Scientist: The target is the Activator of Hsp90 ATPase homologue 1/2-like C-terminal domain-containing protein from Corynebacterium, and the binder is a nanobody, numbered sequentially along its chain.

Target: MDPATITLTVQLPTTPTRAFRALTRSSQLRQWFGDVLDYDRSLLVFGAGRQLTFISDGTIGQGQVTVFRPPSVLEYSWNNETLRFDLDAEGEETSLTFTNTIHGAEAAVIADAAGPEWEEALDRLRALFIEPPTTVDSGGVE

Starting nanobody: QVQLQESGGGLVQAGGSLRLSCAASGSISRIFFMGWYRQAPGKQREFVAISAYPYVYLAGSVKGRFTISRDNAKNTVYLQMNSLEPEDTAVYYCNVKGRLFSYWGQGTQVTVSA

The predicted pose of the binder on its target:
Amino acid sequence: MDPATITLTVQLPTTPTRAFRALTRSSQLRQWFGDVLDYDRSLLVFGAGRQLTFISDGTIGQGQVTVFRPPSVLEYSWNNETLRFDLDAEGEETSLTFTNTIHGAEAAVIADAAGPEWEEALDRLRALFIEPPTTVDSGGVE
Amino acid sequence: QVQLQESGGGLVQAGGSLRLSCAASGSISRIFFMGWYRQAPGKQREFVAISAYPYVYLAGSVKGRFTISRDNAKNTVYLQMNSLEPEDTAVYYCNVKGRLFSYWGQGTQVTVSA
Repeated sequence: MDPATITLTVQLPTTPTRAFRALTRSSQLRQWFGDVLDYDRSLLVFGAGRQLTFISDGTIGQGQVTVFRPPSVLEYSWNNETLRFDLDAEGEETSLTFTNTIHGAEAAVIADAAGPEWEEALDRLRALFIEPPTTVDSGGVE
Repeated sequence: QVQLQESGGGLVQAGGSLRLSCAASGSISRIFFMGWYRQAPGKQREFVAISAYPYVYLAGSVKGRFTISRDNAKNTVYLQMNSLEPEDTAVYYCNVKGRLFSYWGQGTQVTVSA
């Protein structure tokens, strides 16, 4: 049975190194990846060959990092899916290509439903880099 | 937290009918589908049917015999199983799936005697 694939590209106003951190640090993942995931209990430590555990409201998923090439490539499995991020520097920005590969009899149904949700998530990712860094300049009353 | 409540299993003679139901309750993010999988002894869990409004999808082995429907107001999915065969004997599992979650029921036994 052929897998189904979602492919999305987003331009990030940041460097590949900063973008890669947003893909791999739980403190940043919780801001864009999805709020159903329990980032405190999940094992989301990325590195070559590392095992991952995804906890969503009592449901446990398993995965493994299959490609770890900071700051340009991250790929990992999640149950019957693969998530892959390719980052290319383009001047002062980064082109991020997200590829989600889905297996199983229901793969096409999942891909059709998940595509718009991944677009929304990637829009949230992009928004992390539009906001100014946290500073006290806007409220500098002291 | 999502809770799934399954019902409707049991013992039936070949040619008979059963109707399974699965009600989802609790706070649920956007759902891709609600559906049914089954696992016979010694076999891997296999796809039976899903309702991904407005579409339904059924496994080839059950097309024409099974139908799936959903009551969106109650977050409940139903599997109507007609013309049952001994090969349909399995534990049937309700499944509710979204982008970052998949909830499974505890399973309900369906036994079809010759």

How does it sit?

Colleague: Every structure and outcome here is computed, with nothing measured at the bench. The binder's CDR1, CDR2 and framework lie along a helical stretch of the target, around Glu106 to Glu120. CDR3 reaches across to the target's Phe33, Val36, Trp78 and Trp118. Each variant is compared with the baseline, the best design so far.

Scientist: Take Y57F, R99F and L100G. The binder's Tyr57 touches target Val109, Arg99 forms a salt bridge with target Glu117, and Leu100 nestles against target Phe33, Val36 and Trp78. Would I regret ordering this?

Colleague: Probably; predicted binding gets far worse, with no reliable placement. Glycine removes the leucine's hydrophobic bulk, a plausible cause, though the mutations aren't separated.

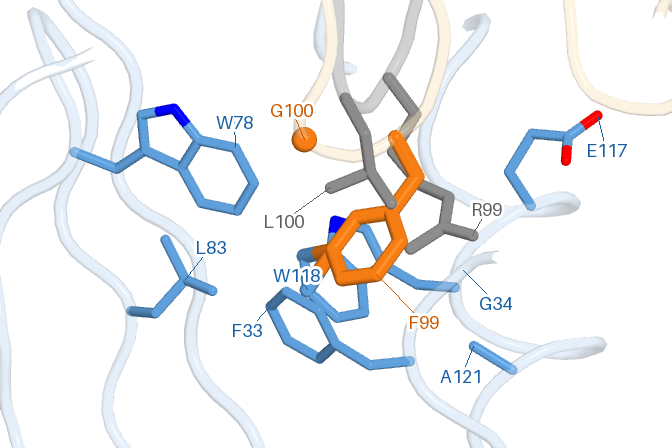
R99F and L100G near target Phe33, Trp78 and Glu117, with old side chains gray, new ones orange and target residues blue. Here and below, any dashes link polar atoms that lie close in one sampled model; the text goes by what most predictions agree on, which may be fewer bonds.

Scientist: Next are F32I, I50M and R99K. Phe32 lies along target Ile110, Ala113, Ala114 and Glu117, Ile50 meets target Val109, and Arg99 pairs with target Glu117. Does binding go down?

Colleague: Yes, it is predicted to go down, and the pose shifts. Lys99 pairs with target Glu81 instead, Ile32 covers less helix, and Met50 has no lasting contact. Keeping the positive charge evidently isn't enough.

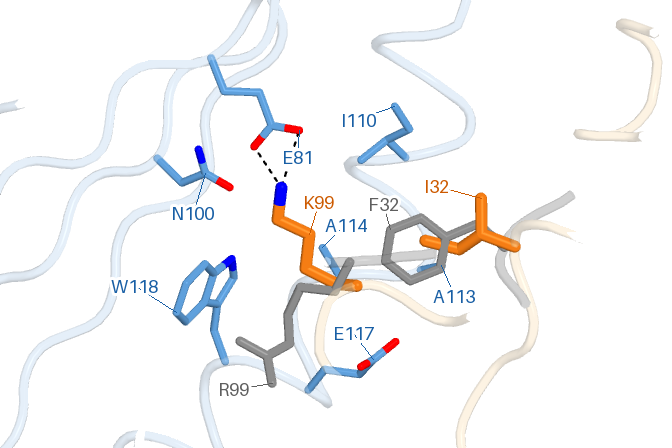
R99K and F32I near target Glu81, Ile110, Ala113 and Glu117.

Scientist: Do F32L and R99F, replacing that ring on the helix and that salt-bridging arginine, disrupt association?

Colleague: Yes, modelled association is badly disrupted, and no dependable pose emerges. Both old residues touch target Glu117, so changing them together may loosen that region.

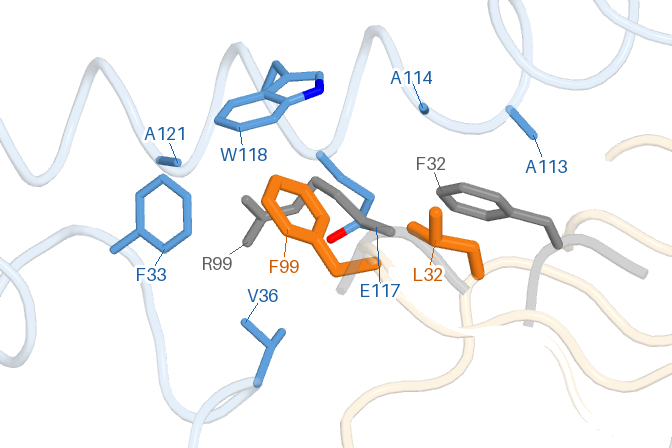
R99F and F32L near target Ala113, Glu117 and Trp118.

Scientist: Now F32L with P54E and S102N. Beyond Phe32's helix contacts, Pro54 has no steady partner and Ser102 grazes target Thr59. Is this a poorer binder?

Colleague: Yes, a poorer one by prediction, in a different pose. Leu32 reaches only target Ala113, Asn102 meets target Val36, and Glu54 finds nothing. Reduced helix coverage may contribute, as might adding negative charge against an acidic target.

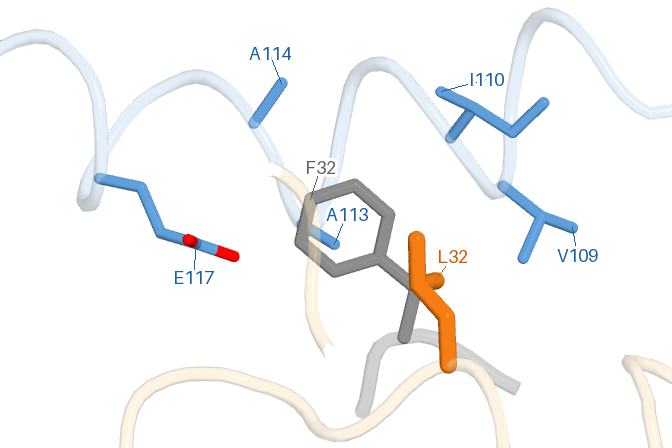
F32L near target Ile110, Ala113, Ala114 and Glu117.

Scientist: Do I28L and F32L cost us anything? Ile28 makes no consistent contact, while Phe32 rests on the helix.

Colleague: Yes, much of the predicted binding is lost, and the placement is uncertain. The missing ring is a suspect, but position 28 could matter by shaping CDR1.

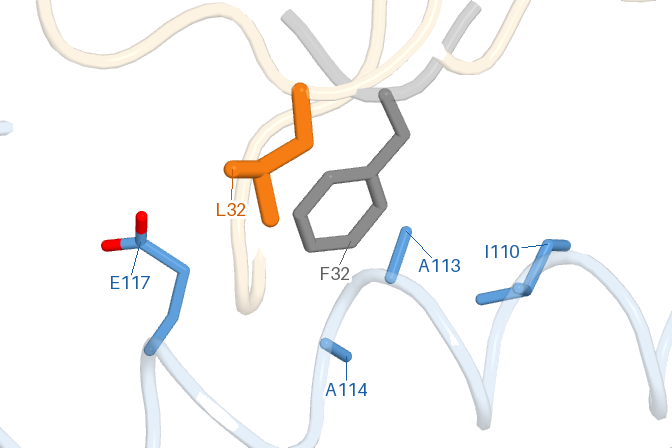
F32L beside target Ile110, Ala113, Ala114 and Glu117.

Scientist: Are F32Y and L100S bad news? They alter the same ring and the leucine against target Phe33, Val36 and Trp78.

Colleague: Yes, very bad news for predicted binding, with no trustworthy pose. A small polar serine probably suits that greasy pocket poorly, though the tyrosine's hydroxyl may share the blame.

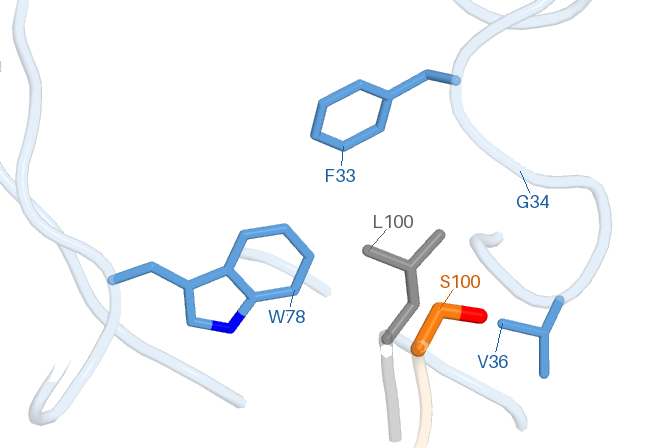
L100S, laid onto the earlier design's pose, near target Phe33, Val36 and Trp78.

Scientist: Consider R99F, F101V and S102Q. Arg99 pairs with target Glu117 but sits near target Arg124, Phe101 touches target Val36, and Ser102 skims target Thr59. Would I regret this order?

Colleague: No, predicted binding improves, and this becomes the baseline. Phe99 lies against target Glu117 and Trp118, Val101 meets target Val36 and Ser56, and Gln102 still only skims Thr59. Relieving charge repulsion may offset the lost salt bridge. But R99F also appears in variants that fare badly, so its companions matter, and no mutation earns sole credit.

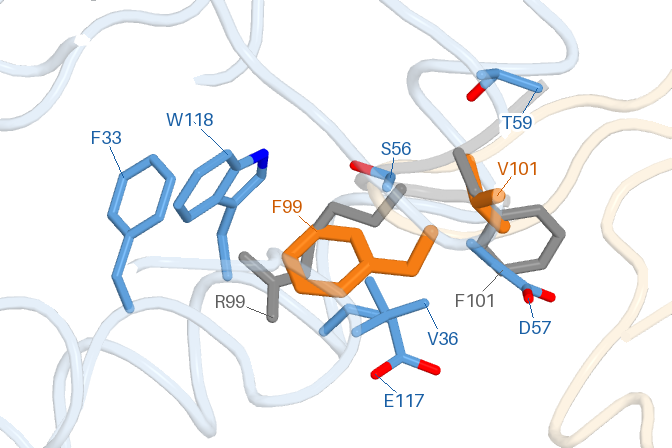
R99F and F101V near target Val36, Ser56, Glu117 and Trp118.

Scientist: With F33L and L100F, does binding drop? The binder's Phe33 touches target Glu106 and Ile110, and Leu100's pocket now includes target Trp118.

Colleague: Yes, it drops steeply in the prediction. Leu33 touches target Ile110 and Ala113. Phe100 reaches target Leu37 and Phe54, but loses Trp118 and the backbone hydrogen bond to target Ser56. The ring may be the wrong shape for the pocket.

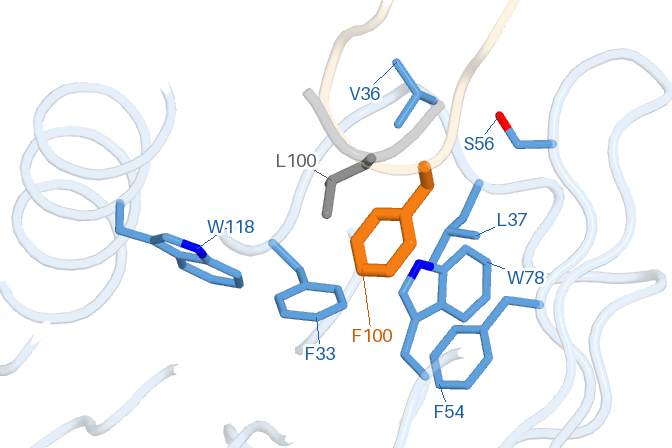
L100F near target Val36, Leu37, Phe54, Trp78 and Trp118.

Scientist: Do I50V, F99Y and L100M disrupt association? Ile50 touches target Val109, Phe99 leans on target Glu117 and Trp118, and Leu100 occupies the pocket.

Colleague: Yes, computed association suffers, and the pose changes. Tyr99 hydrogen-bonds to target Glu81, Met100 makes backbone bonds with target Asp35 and Val36, and Val50 loses contact. The new bonds may come at the expense of a better overall fit.

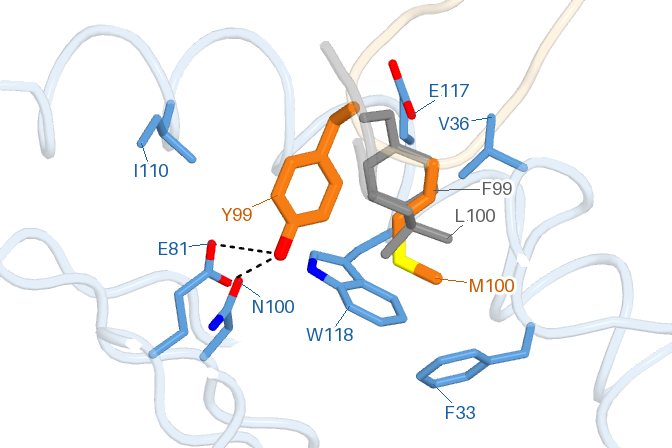
L100M and F99Y near target Val36, Glu81, Glu117 and Trp118.

Scientist: Is the F32L, Y57F variant a poorer binder? Phe32 now covers target Ala113, Ala114 and Glu117, and Tyr57 touches target Val109.

Colleague: No, it is predicted to be about equivalent, so the baseline stays. Leu32 keeps only target Glu117, while Phe57 spreads across target Ala105, Glu106 and Val109. A loss and a gain may cancel.

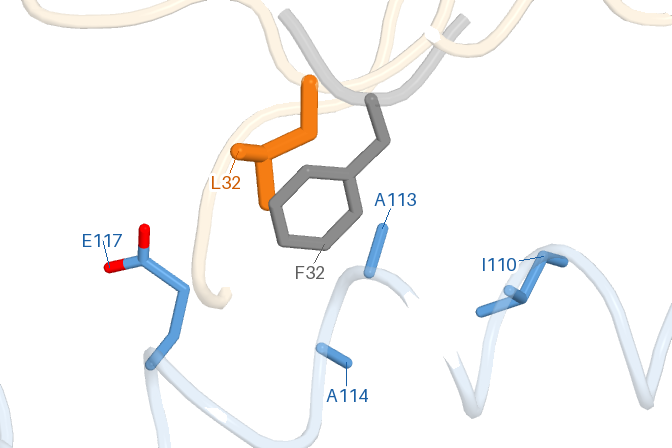
F32L against target Ile110, Ala113, Ala114 and Glu117.

Scientist: Do F99H and L100Y cost us binding? Both old residues touch target Trp118, with Leu100 also against target Trp78.

Colleague: Yes, the expected loss is large, and no convincing pose forms. Both replacements bring polar groups to a hydrophobic patch, and tyrosine may also crowd it.

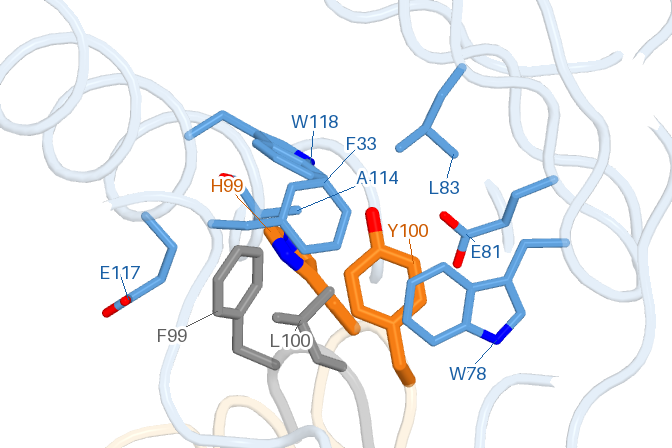
L100Y and F99H near target Trp78, Glu117 and Trp118.

Scientist: Are F33L, L100R and Q102R bad news? The binder's Phe33 meets target Glu106 and Ile110, Leu100 sits in the pocket, and Gln102 brushes target Thr59.

Colleague: Yes, the prediction is far worse, without a settled placement. Although the target has many acidic residues, burying arginine among its aromatic rings is likely costly. The other mutations may contribute.

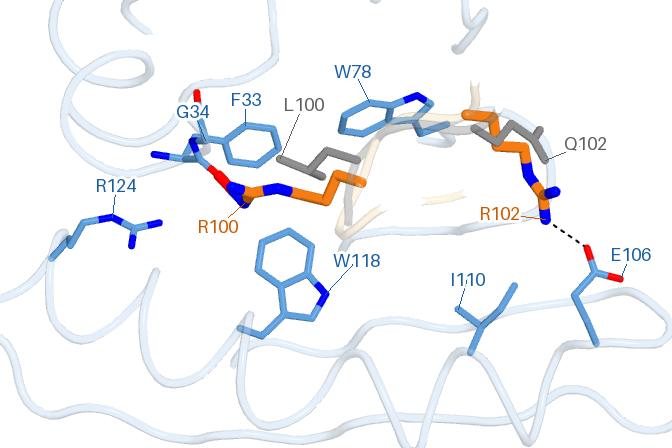
L100R and Q102R, with target Phe33, Trp78, Glu106 and Trp118.

Scientist: Would I regret ordering F32L with V101F? Phe32 lies on the helix, and Val101 touches target Val36 and Ser56.

Colleague: Probably; modelled binding gets much worse. Leu32 again keeps only target Glu117, and Phe101 retains target Val36 but loses Ser56. Since F32L is tolerated alongside Y57F, either the ring at 101 hurts or Phe57 was compensating.

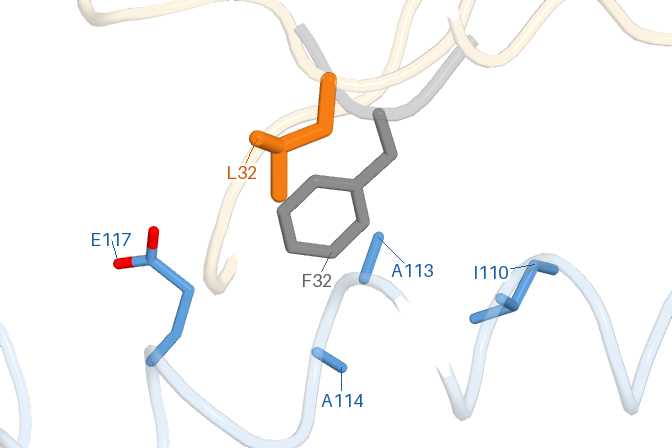
F32L alongside target Ile110, Ala113, Ala114 and Glu117.

Scientist: Next come A52G, K97R and V101I. Ala52 grazes target Val109, Lys97 touches target Ile110, and Val101 meets target Val36 and Ser56. Does binding go down?

Colleague: No, it is predicted to go up, making this the baseline. Gly52 has no steady contact, Arg97 keeps target Ile110, and Ile101 spans target Val36 and Thr59. The binder's Phe33 shifts from target Glu106 toward Val109 and Ala113. Slightly more reach at 101 and more room at 52 might improve the seating, but neither is isolated.

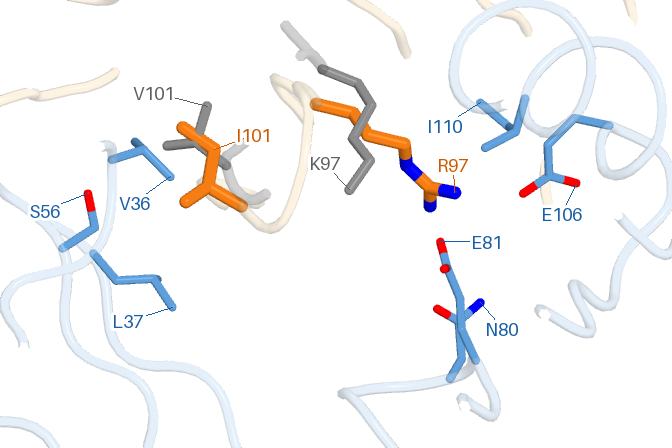
V101I and K97R near target Val36, Ser56, Glu106 and Ile110.

Scientist: Do I50Y, L100I and Y103F disrupt association? Ile50 touches target Glu106 and Val109, Leu100 holds the pocket, and Tyr103 hydrogen-bonds to target Asp57's backbone.

Colleague: Yes, severely in the prediction, leaving no credible pose. Phe103 lacks the hydroxyl for that bond, Tyr50 adds bulk, and isoleucine branches closer to the backbone than leucine. Any of these could be responsible.

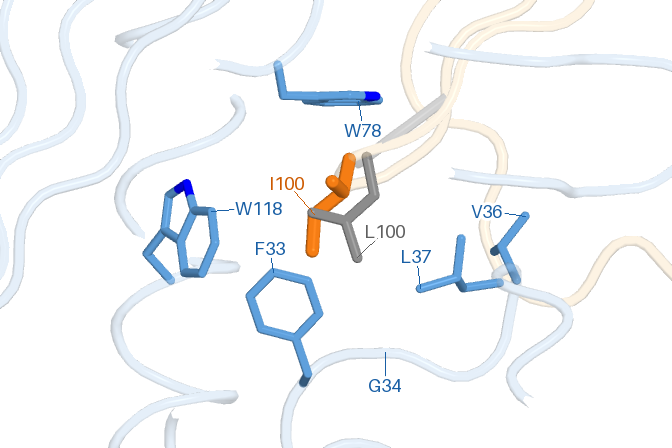
L100I near target Phe33, Val36, Trp78 and Trp118.

Scientist: Is the I50V, R97H variant a poorer binder? Ile50 rests on target Glu106 and Val109, and Arg97 on target Ile110.

Colleague: Yes, it is computed to be poorer. His97 keeps target Ile110, but Val50 falls out of contact, and the binder's Tyr57 loses its hydrogen bond to target Ala105. Valine may simply be too short.

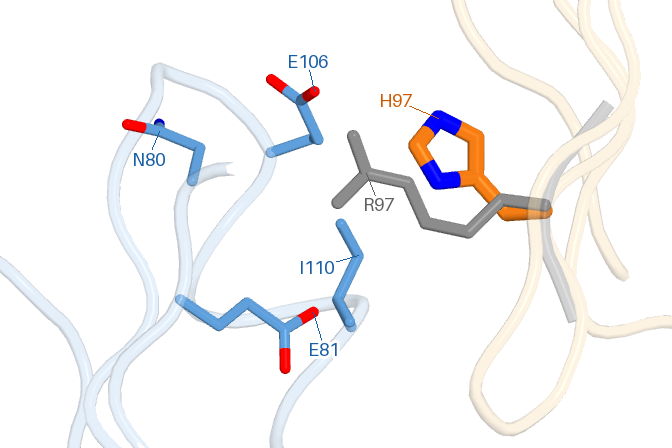
R97H near target Glu81, Glu106 and Ile110.

Scientist: Do Y57F and R97H cost us anything? Tyr57 hydrogen-bonds to target Ala105's backbone and touches Glu106 and Val109, while Arg97 meets target Ile110.

Colleague: No, predicted binding gains, and both mutations are kept. Phe57 retains those neighbors without the hydrogen bond, and His97 stays on Ile110. The contacts don't explain the gain. Since the previous variant shares R97H, the difference between them lies in keeping Ile50, adopting Phe57, or both.

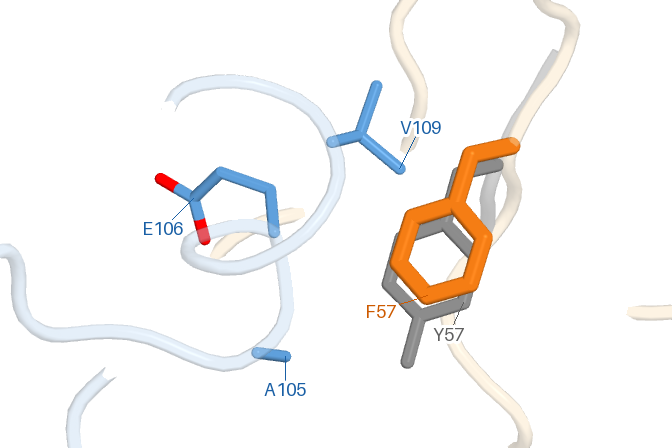
Y57F near target Ala105, Glu106 and Val109.

Scientist: Which design is best overall, and what does this target want?

Colleague: That last one, which carries A52G, Y57F, K97H, R99F, F101I and S102Q relative to the start. Its predicted binding is far better, and its interface is confidently modelled.

Final nanobody: QVQLQESGGGLVQAGGSLRLSCAASGSISRIFFMGWYRQAPGKQREFVAISGYPYVFLAGSVKGRFTISRDNAKNTVYLQMNSLEPEDTAVYYCNVHGFLIQYWGQGTQVTVSA

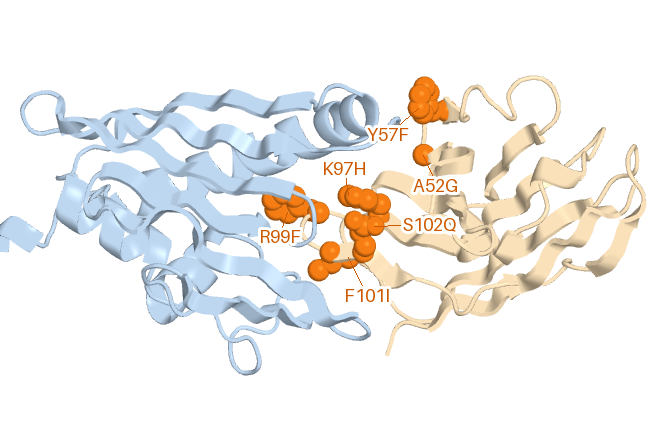
The whole final complex, with the target pale blue, the binder pale orange and side chains that differ from the start as orange spheres.

Colleague: The predictions favor hydrophobic side chains of the right shape. In CDR3, they favor Leu100 in the pocket of target Phe33, Val36, Leu37, Trp78 and Trp118, flanked by Phe99 against target Glu117 and Trp118 and a branched aliphatic residue at 101 against target Val36.

Along the target's helix from Ala105 to Glu117, they favor phenylalanines at binder positions 32, 33 and 57, isoleucine at 50, and histidine at 97, where charge appears unnecessary. Polar contacts remain around the edges: binder Arg30 with target Glu117, Tyr37 with target Glu106, and Tyr103 with target Ser56 and Asp57.

They argue against replacing Leu100 or Ile50, since every variant doing so fares worse, and against shrinking Phe32 or Phe33 or adding polarity at 99. All these mutations come in combinations, so each single-position preference remains an inference.